Side-chain changes in a nanobody designed against VapC

The starting design is a 114-residue nanobody that sits against a largely helical surface of ribonuclease VapC from Streptomycetaceae. All structures and binding changes described here come from computational prediction, not from laboratory measurement.

Target: MIYLLDTNVVSEITTRPKPAPAVVAWARSVPSTGLYLSVITIAEIEAGIAATPDLVRRAVFERALESIRVDYSDRIAAVGEQEALAYLALHRKLKSTGTSIDPPDALIAATALANGWTLVSRNVKHLARTGALLLNPWEYEG

Starting design: QVQLVESGGGLVQAGGSLRLSCAASGSVSSYNPMGWYRQAPGKQRELVAAIFDADESLYADSVKGRFTLSRDNAKNTVYLQMNSLKPEDTAVYYCNVFSLIAYWGQGTQVTVSS

The predicted pose of the binder on its target:
């Protein structure tokens, strides 16, 4: 079983000092080989780090992100041809139903769709119209 | 899975010294930075110091010149030498491994009396 982590899930388990216990428990219940990251999520986290005004904290977080990129180098999903085609198909579907999803979220959902992976996210109602397989780790009961 | 055990906290008078230890067990990648945060009552947890590969260390401005971080890679242990302690250094000190799923110790109390 392969799980693609949404940016909010990664932020929760990586950097929050008091992360939601259900989310941490879920993440630890999955073998690390089953946890995947989108290149879009890596970019969003890097942008947030770059906006950090405290220079010492920024430098520490930059080095921490690099350690994650090394550890997960074979589990960072790119946006290649099949993901791009899935994204445009998803965009047309959402437009035809009047649904609005921000492009980074739509790209991550398209990555899950193109690969048949489960998208792990806080707000599965928001993403339900994508047709992705969804899991909300905030609802994990152990 | 990683477990972190902090030790070395205690009560000390201002101007004194303490040495904190953080022993990591389990799988810790050499690319995972390790460090210390602290949390005073009623305040948010704040970064104190972090150490990387090649023994590079970064320190919060409030502790530079007084605290020194070191690592014993053979023991997967990080040490925080705290000198010239001030009452404002009073806090629970937490060891941390920076990874996708962050690991934290239970904390060790440092109390600096004036």
């Amino acid at each position: 079983m392969i799980y693609l982590l949404d940016t909010n899930v990664v932020s929760e388990i990586t950097t929050r000092p008091k992360p939601a216990p259900a989310v941490v428990a879920w993440a630890r219940s999955v073998p690390s080989t089953g946890l995947y990251l989108s290149v879009i999520t890596i970019a969003e986290i890097e942008a947030g780090i770059a906006a950090t005004p405290d220079l010492v904290r920024r430098a520490v977080f930059e080095r921490a992100l690099e350690s994650i990129r090394v550890d997960y180098s074979d589990r960072i999903a790119a946006v290649g041809e099949q993901e791009a085609l899935a994204y445009l198909a998803l965009h047309r579907k959402l437009k035809s139903t009047g649904t609005s999803i921000d492009p980074p979220d739509a790209l991550i959902a398209a990555t899950a769709l193109a690969n048949g992976w489960t998208l792990v996210s806080r707000n599965v109602k928001h993403l339900a119209r994508t047709g992705a397989l969804l899991l909300n780790p905030w609802e994990y009961e152990g | 899975q990683v477990q972190l055990v902090e030790s070395g906290g205690g009560l000390v008078q201002a101007g004194g010294s303490l040495r904190l230890s953080c022993a990591a067990s389990g799988s810790v990648s050499s690319y995972n930075p390790m460090g210390w945060y602290r949390q005073a009552p009623g305040k948010q947890r704040e970064l104190v110091a972090a150490i990387f590969d090649a023994d590079e260390s970064l320190y919060a401005d409030s502790v530079k010149g007084r605290f020194t971080l070191s690592r014993d890679n053979a023991k997967n242990t990080v040490y925080l030498q705290m000198n010239s302690l001030k009452p404002e250094d009073t806090a629970v000190y937490y060891c941390n491994v920076f990874s996708l799923i962050a690991y934290w110790g239970q904390g060790t109390q440092v109390t600096v009396s004036s």

Numbering is sequential along each chain, not by an antibody scheme. The binder's framework Leu47, CDR2 residues Ala50, Phe52 and Leu58, and CDR3 residue Phe98 gather around target Val60, while CDR1 meets target Ser67. Further along CDR3, the backbone hydrogen-bonds with target Ile13 and Thr14, and side chains reach target Arg28 and Tyr72. Each variant is built on and compared with the template, the best design so far.

The first variant is Glu56→Lys/Leu100→Ala. Glu56 forms a salt bridge with target Arg63, and Leu100 nestles against target Ile13, Leu37 and Tyr72. Modeling suggests that the binder loses much of its affinity. No reliable complex emerges, perhaps because lysine repels the arginine, alanine leaves a hydrophobic gap, or both.

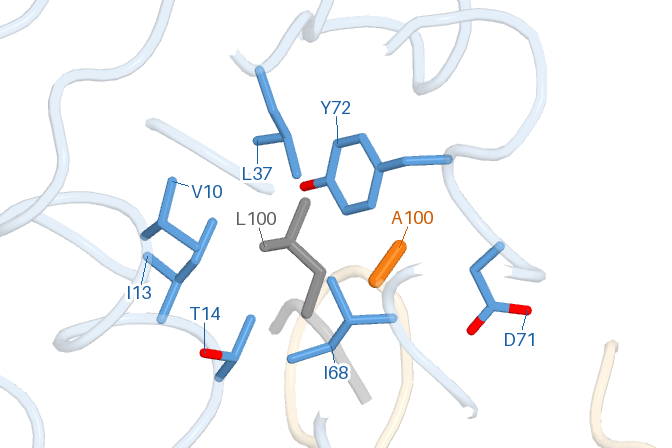
Leu100→Ala near target Ile13, Leu37 and Tyr72, with the old side chain gray, the new one orange and target residues blue. The close-ups each come from a single predicted structure, whose polar contacts are dashed; the text counts only contacts that most of the models share.

In Pro33→Ile/Ala102→Thr, the proline touches target Ser67, and the alanine's backbone hydrogen-bonds to target Ile13 and Arg28. With these replacements, the modeled binder appears to bind more tightly, and it becomes the template. Ile33 meets target Arg63 and Ala64. Thr102 keeps the Ile13 bond, rests on target Thr14 and hydrogen-bonds to its backbone. Either replacement could account for the gain, which comes despite binder Leu58 and Leu100 easing away from target Val60 and Ile13, respectively.

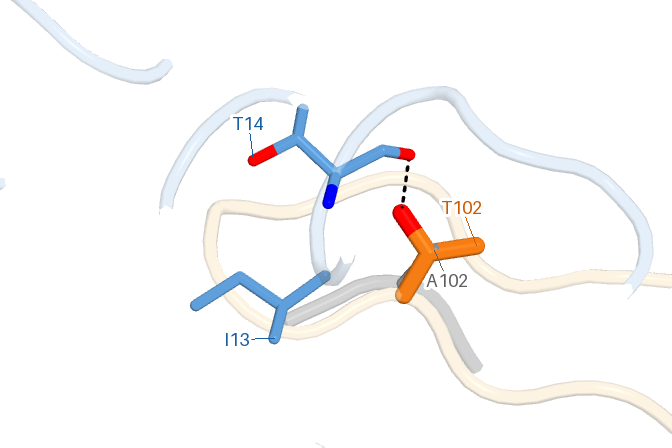
Ala102→Thr beside target Ile13 and Thr14.

Phe52→Leu/Ala54→Pro/Ser99→Arg changes a ring lying on target Val60 and Arg63, an alanine without a steady partner, and a serine grazing target Thr14 and Ile68. The combination is predicted to be highly detrimental to binding. The binder has no clear placement, possibly because arginine needs more room than the serine's position offers.

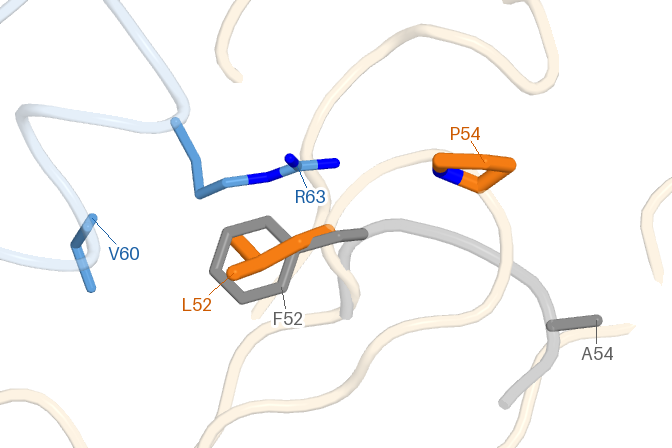
Phe52→Leu/Ala54→Pro with target Val60 and Arg63.

In Ala50→Pro/Phe52→Val/Tyr103→Met, the first two positions cover target Val60, Phe52 also meets target Arg63, and Tyr103 leans on target Arg28. Modeling points to a large loss of affinity. The complex is uncertain; proline may distort the strand entering CDR2, and losing two rings may thin the packing.

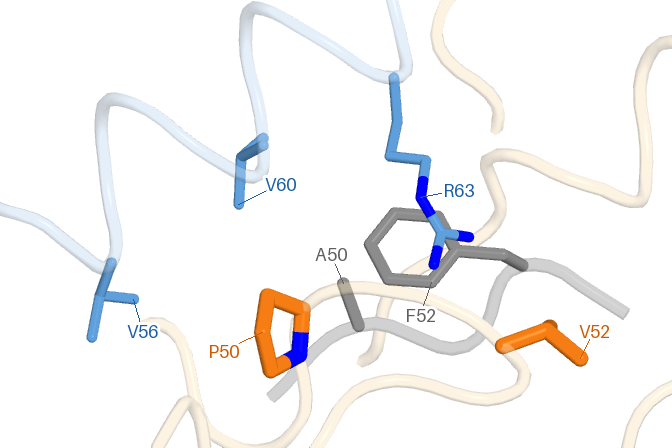
Ala50→Pro/Phe52→Val with target Val56, Val60 and Arg63.

Phe52→Leu/Ala54→Pro/Ile101→Val repeats two CDR2 replacements and shortens an isoleucine touching target Ala27 and Arg28. The binder appears to hold the target more tightly in the prediction, and all three are carried forward. Leu52 keeps the ring's partners, and Pro54 makes no steady contact. Val101 adds target Ile13 and a backbone hydrogen bond to Arg28. Elsewhere, binder Asp53 gains a salt bridge with target Arg63, Leu100 regains target Ile13, and Thr102 bonds to target Arg28. The comparison casts suspicion on Ser99→Arg in the earlier loss.

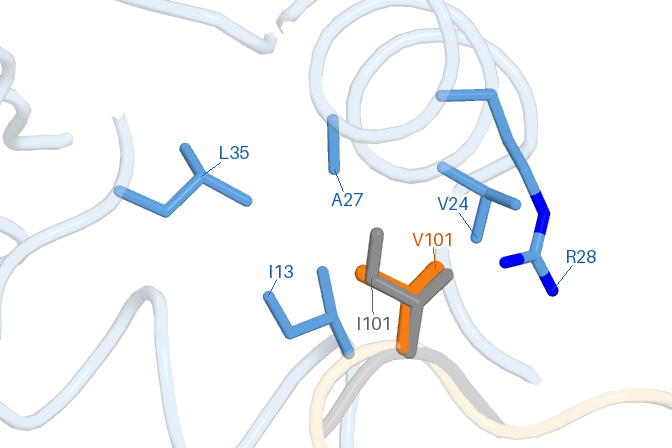
Ile101→Val among target Ile13, Ala27 and Arg28.

Asp53→Ser alters the residue making that new salt bridge with target Arg63. Applied to this template, it is predicted to harm binding severely. No dependable arrangement is found, suggesting that this particular interface relies on the charge pair.

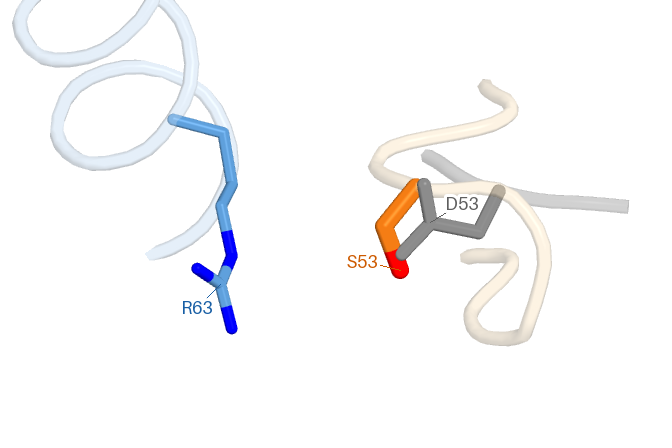
Asp53→Ser beside target Arg63.

Leu52→Ile/Phe98→Ala/Tyr103→Glu changes the leucine on target Val60 and Arg63, the phenylalanine on target Val60, Phe61 and Ala64, and the tyrosine that touches and hydrogen-bonds to target Arg28. Modeling suggests that affinity falls sharply. Ile52 keeps its partners and Glu103 forms a salt bridge with Arg28, but Ala98 only brushes Ala64, and binder Glu56 loses its bridge to Arg63. The new charge pair probably cannot repay these losses.

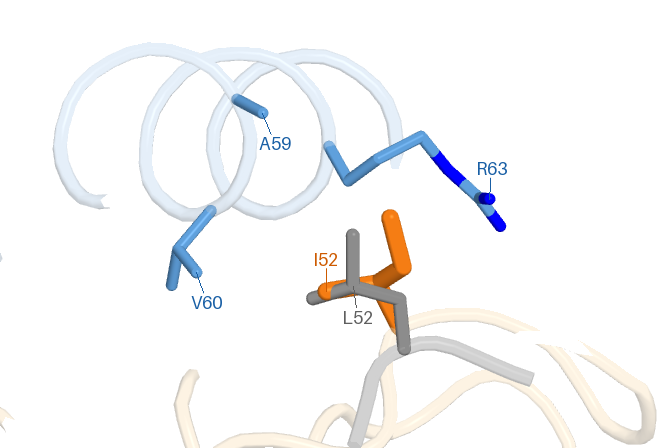
Leu52→Ile against target Ala59, Val60 and Arg63.

Ser99→Gly removes a side chain that only skims target Thr14 and Ile68. With glycine, the modeled binder appears to bind far less tightly. Its placement is unresolved, and the contacts do not explain why, although glycine may loosen CDR3.

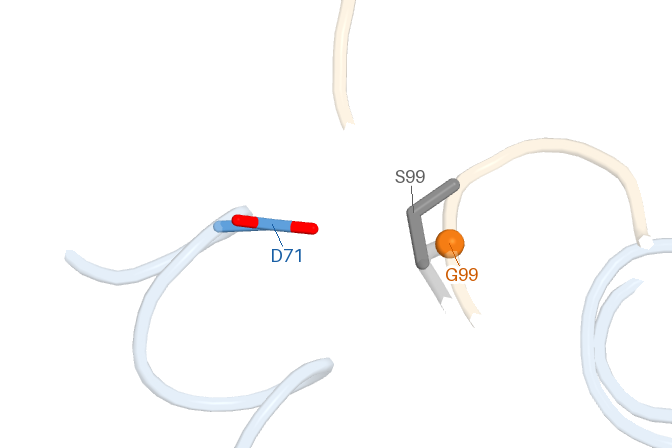
Ser99→Gly with target Asp71.

In Ala50→Asn/Leu100→Tyr, the alanine touches target Val60, and the leucine sits among target Ile13, Leu35, Leu37 and Tyr72. The pair is predicted to be strongly detrimental. There is no trustworthy complex, and either larger, more polar side chain could fit its hydrophobic site poorly.

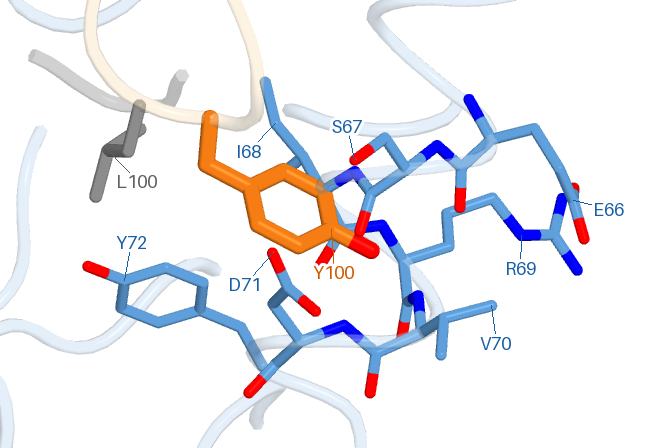
Leu100→Tyr, laid onto the earlier design's pose, near target Ile68, Asp71 and Tyr72.

Asp53→Glu/Leu58→Val/Val101→Asp changes a salt-bridge partner of target Arg63, a leucine grazing target Val56, Ala59 and Val60, and a valine against target Ile13, Ala27 and Arg28. Modeling indicates a steep drop in affinity. The binder finds no settled position, plausibly because aspartate brings charge into a partly hydrophobic site.

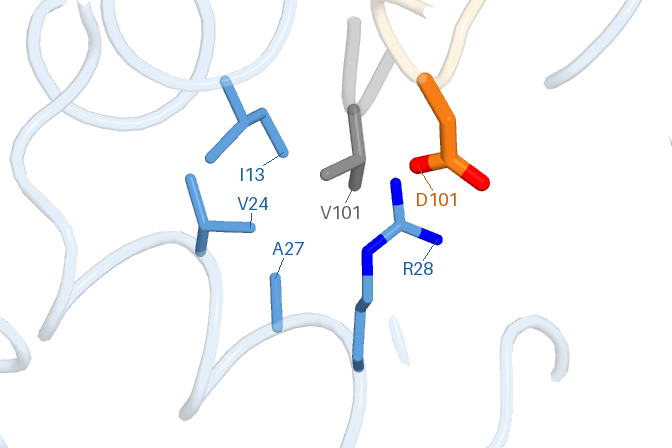
Val101→Asp among target Ile13, Val24, Ala27 and Arg28.

Leu58→Val alone shortens that loosely engaged leucine. The binder appears to bind more tightly in the computed complex, and this variant becomes the template. Val58 rests on target Val56, so a compact branched side chain seems to fit better. The preceding loss therefore likely arises at position 53, 101 or both.

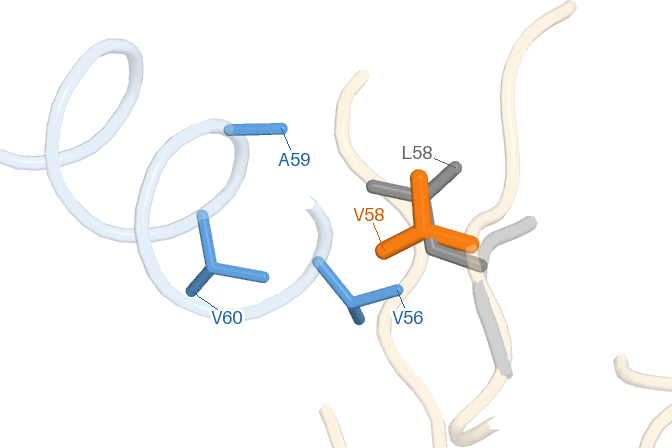
Leu58→Val beside target Val56, Ala59 and Val60.

Leu52→Phe/Glu56→Tyr replaces the leucine covering target Ala59, Val60 and Arg63 and the glutamate paired with that arginine. The predicted effect on binding is very unfavorable. No convincing complex forms. Since earlier templates accommodate Phe52, the missing salt bridge is the likelier cause.

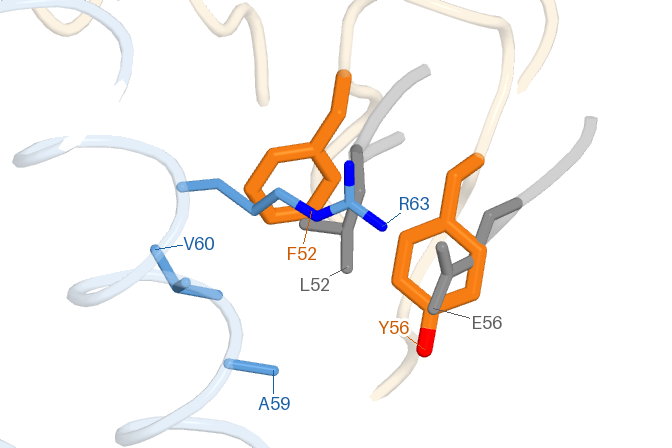
Leu52→Phe/Glu56→Tyr with target Ala59, Val60 and Arg63.

In Asp53→Ser/Phe98→Tyr, the aspartate pairs with target Arg63, and the ring lies on target Val60, Phe61 and Ala64. Modeling suggests that the binder gains affinity, and both replacements enter the template. Ser53 scarcely reaches Arg63, Tyr98 keeps the ring's partners, and binder Arg45 now meets target Lys18 despite their like charges. Because Asp53→Ser alone does badly, Tyr98 probably compensates, perhaps helped by the intervening Val58, though the contacts do not show how.

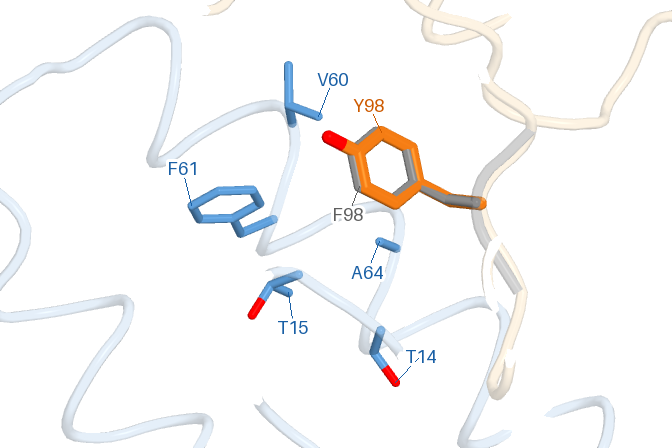
Phe98→Tyr among target Thr14, Val60, Phe61 and Ala64.

Val101→Ala trims the side chain against target Ile13, Ala27 and Arg28. With alanine, the binder is expected to bind much less tightly. Its position becomes uncertain, and a methyl group is probably too small to fill this site.

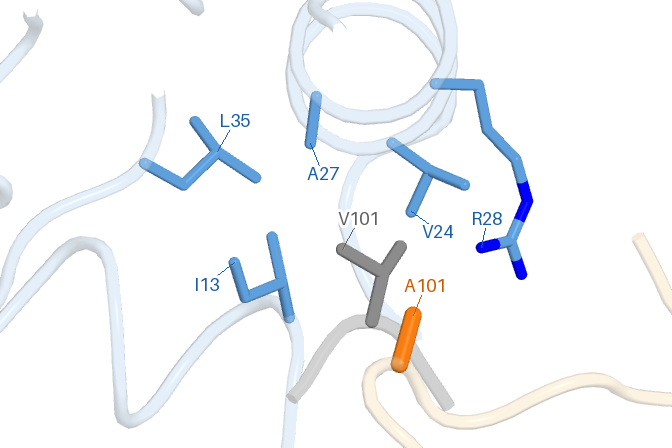
Val101→Ala, laid onto the earlier design's pose, near target Ile13, Ala27 and Arg28.

Leu52→Val/Tyr98→Ile/Val101→Tyr changes that same valine and two residues flanking target Val60. Together they are predicted to damage binding greatly. No reliable placement remains; the smaller residues may uncover the helix, while Tyr101 may crowd its site.

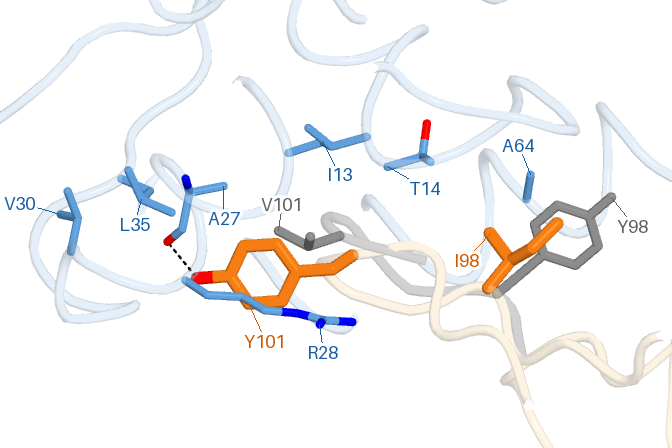
Tyr98→Ile/Val101→Tyr with target Ile13, Ala27, Arg28 and Ala64.

Tyr98→Ser/Tyr103→His replaces one ring on target Val60, Phe61 and Ala64 and another on target Arg28. Modeling suggests a major loss of affinity. The complex is poorly defined. Every variant lacking a ring at 98 fares badly, which hints that it matters, though none changes that position alone.

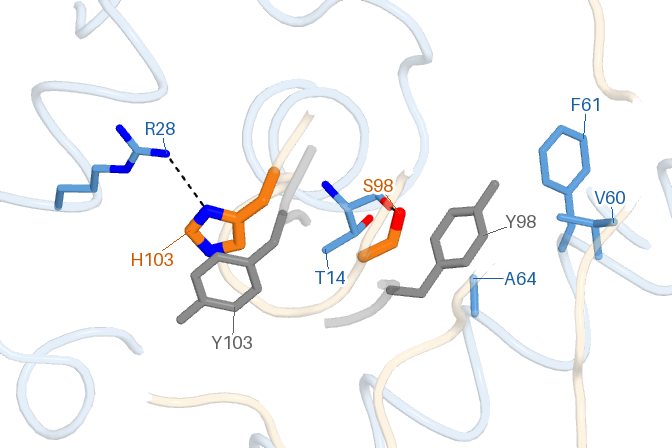
Tyr98→Ser/Tyr103→His with target Arg28, Val60, Phe61 and Ala64.

The best design carries Pro33→Ile/Phe52→Leu/Asp53→Ser/Ala54→Pro/Leu58→Val/Phe98→Tyr/Ile101→Val/Ala102→Thr. It is predicted to bind far better than the starting design, with a confidently modeled interface.

Final design: QVQLVESGGGLVQAGGSLRLSCAASGSVSSYNIMGWYRQAPGKQRELVAAILSPDESVYADSVKGRFTLSRDNAKNTVYLQMNSLKPEDTAVYYCNVYSLVTYWGQGTQVTVSS

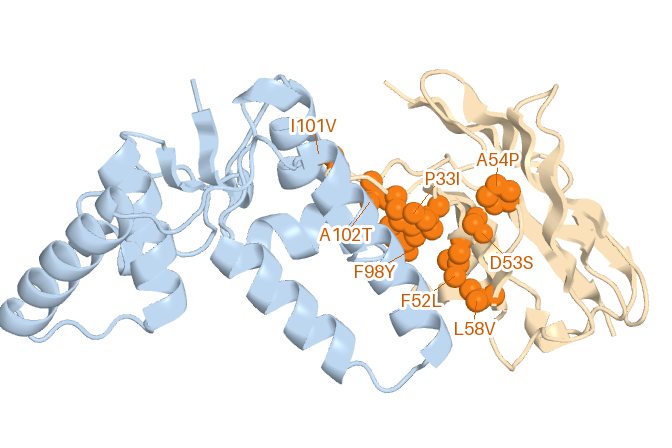
The final complex, with the target pale blue, the binder pale orange and side chains that differ from the start as orange spheres.

Against this target, the predictions favor a CDR3 whose backbone pairs with target Ile13 and Thr14 and whose side chains closely fit the surrounding hydrophobic surface. That means an aromatic ring at binder position 98, serine at 99, leucine at 100, a modest branched residue such as valine at 101, threonine at 102, and tyrosine at 103 against target Arg28.

Along the target helix bearing Val56, Val60 and Arg63, they favor aliphatic residues at binder positions 33, 47, 52 and 58, with Glu56 supplying a salt bridge. The need for a second acid at 53 depends on the rest of the binder. Framework Tyr37, Arg45 and Trp104 complete the interface at the target loop around Pro17.

Only Val58 shows a predicted gain in isolation, so the other retained replacements are supported as groups. The predictions disfavor glycine at 99 and alanine at 101 directly. Less certainly, they argue against removing the acid at 56 or the ring at 98, replacing Ala50, resizing Leu100, or putting bulky or charged residues at 99 or 101.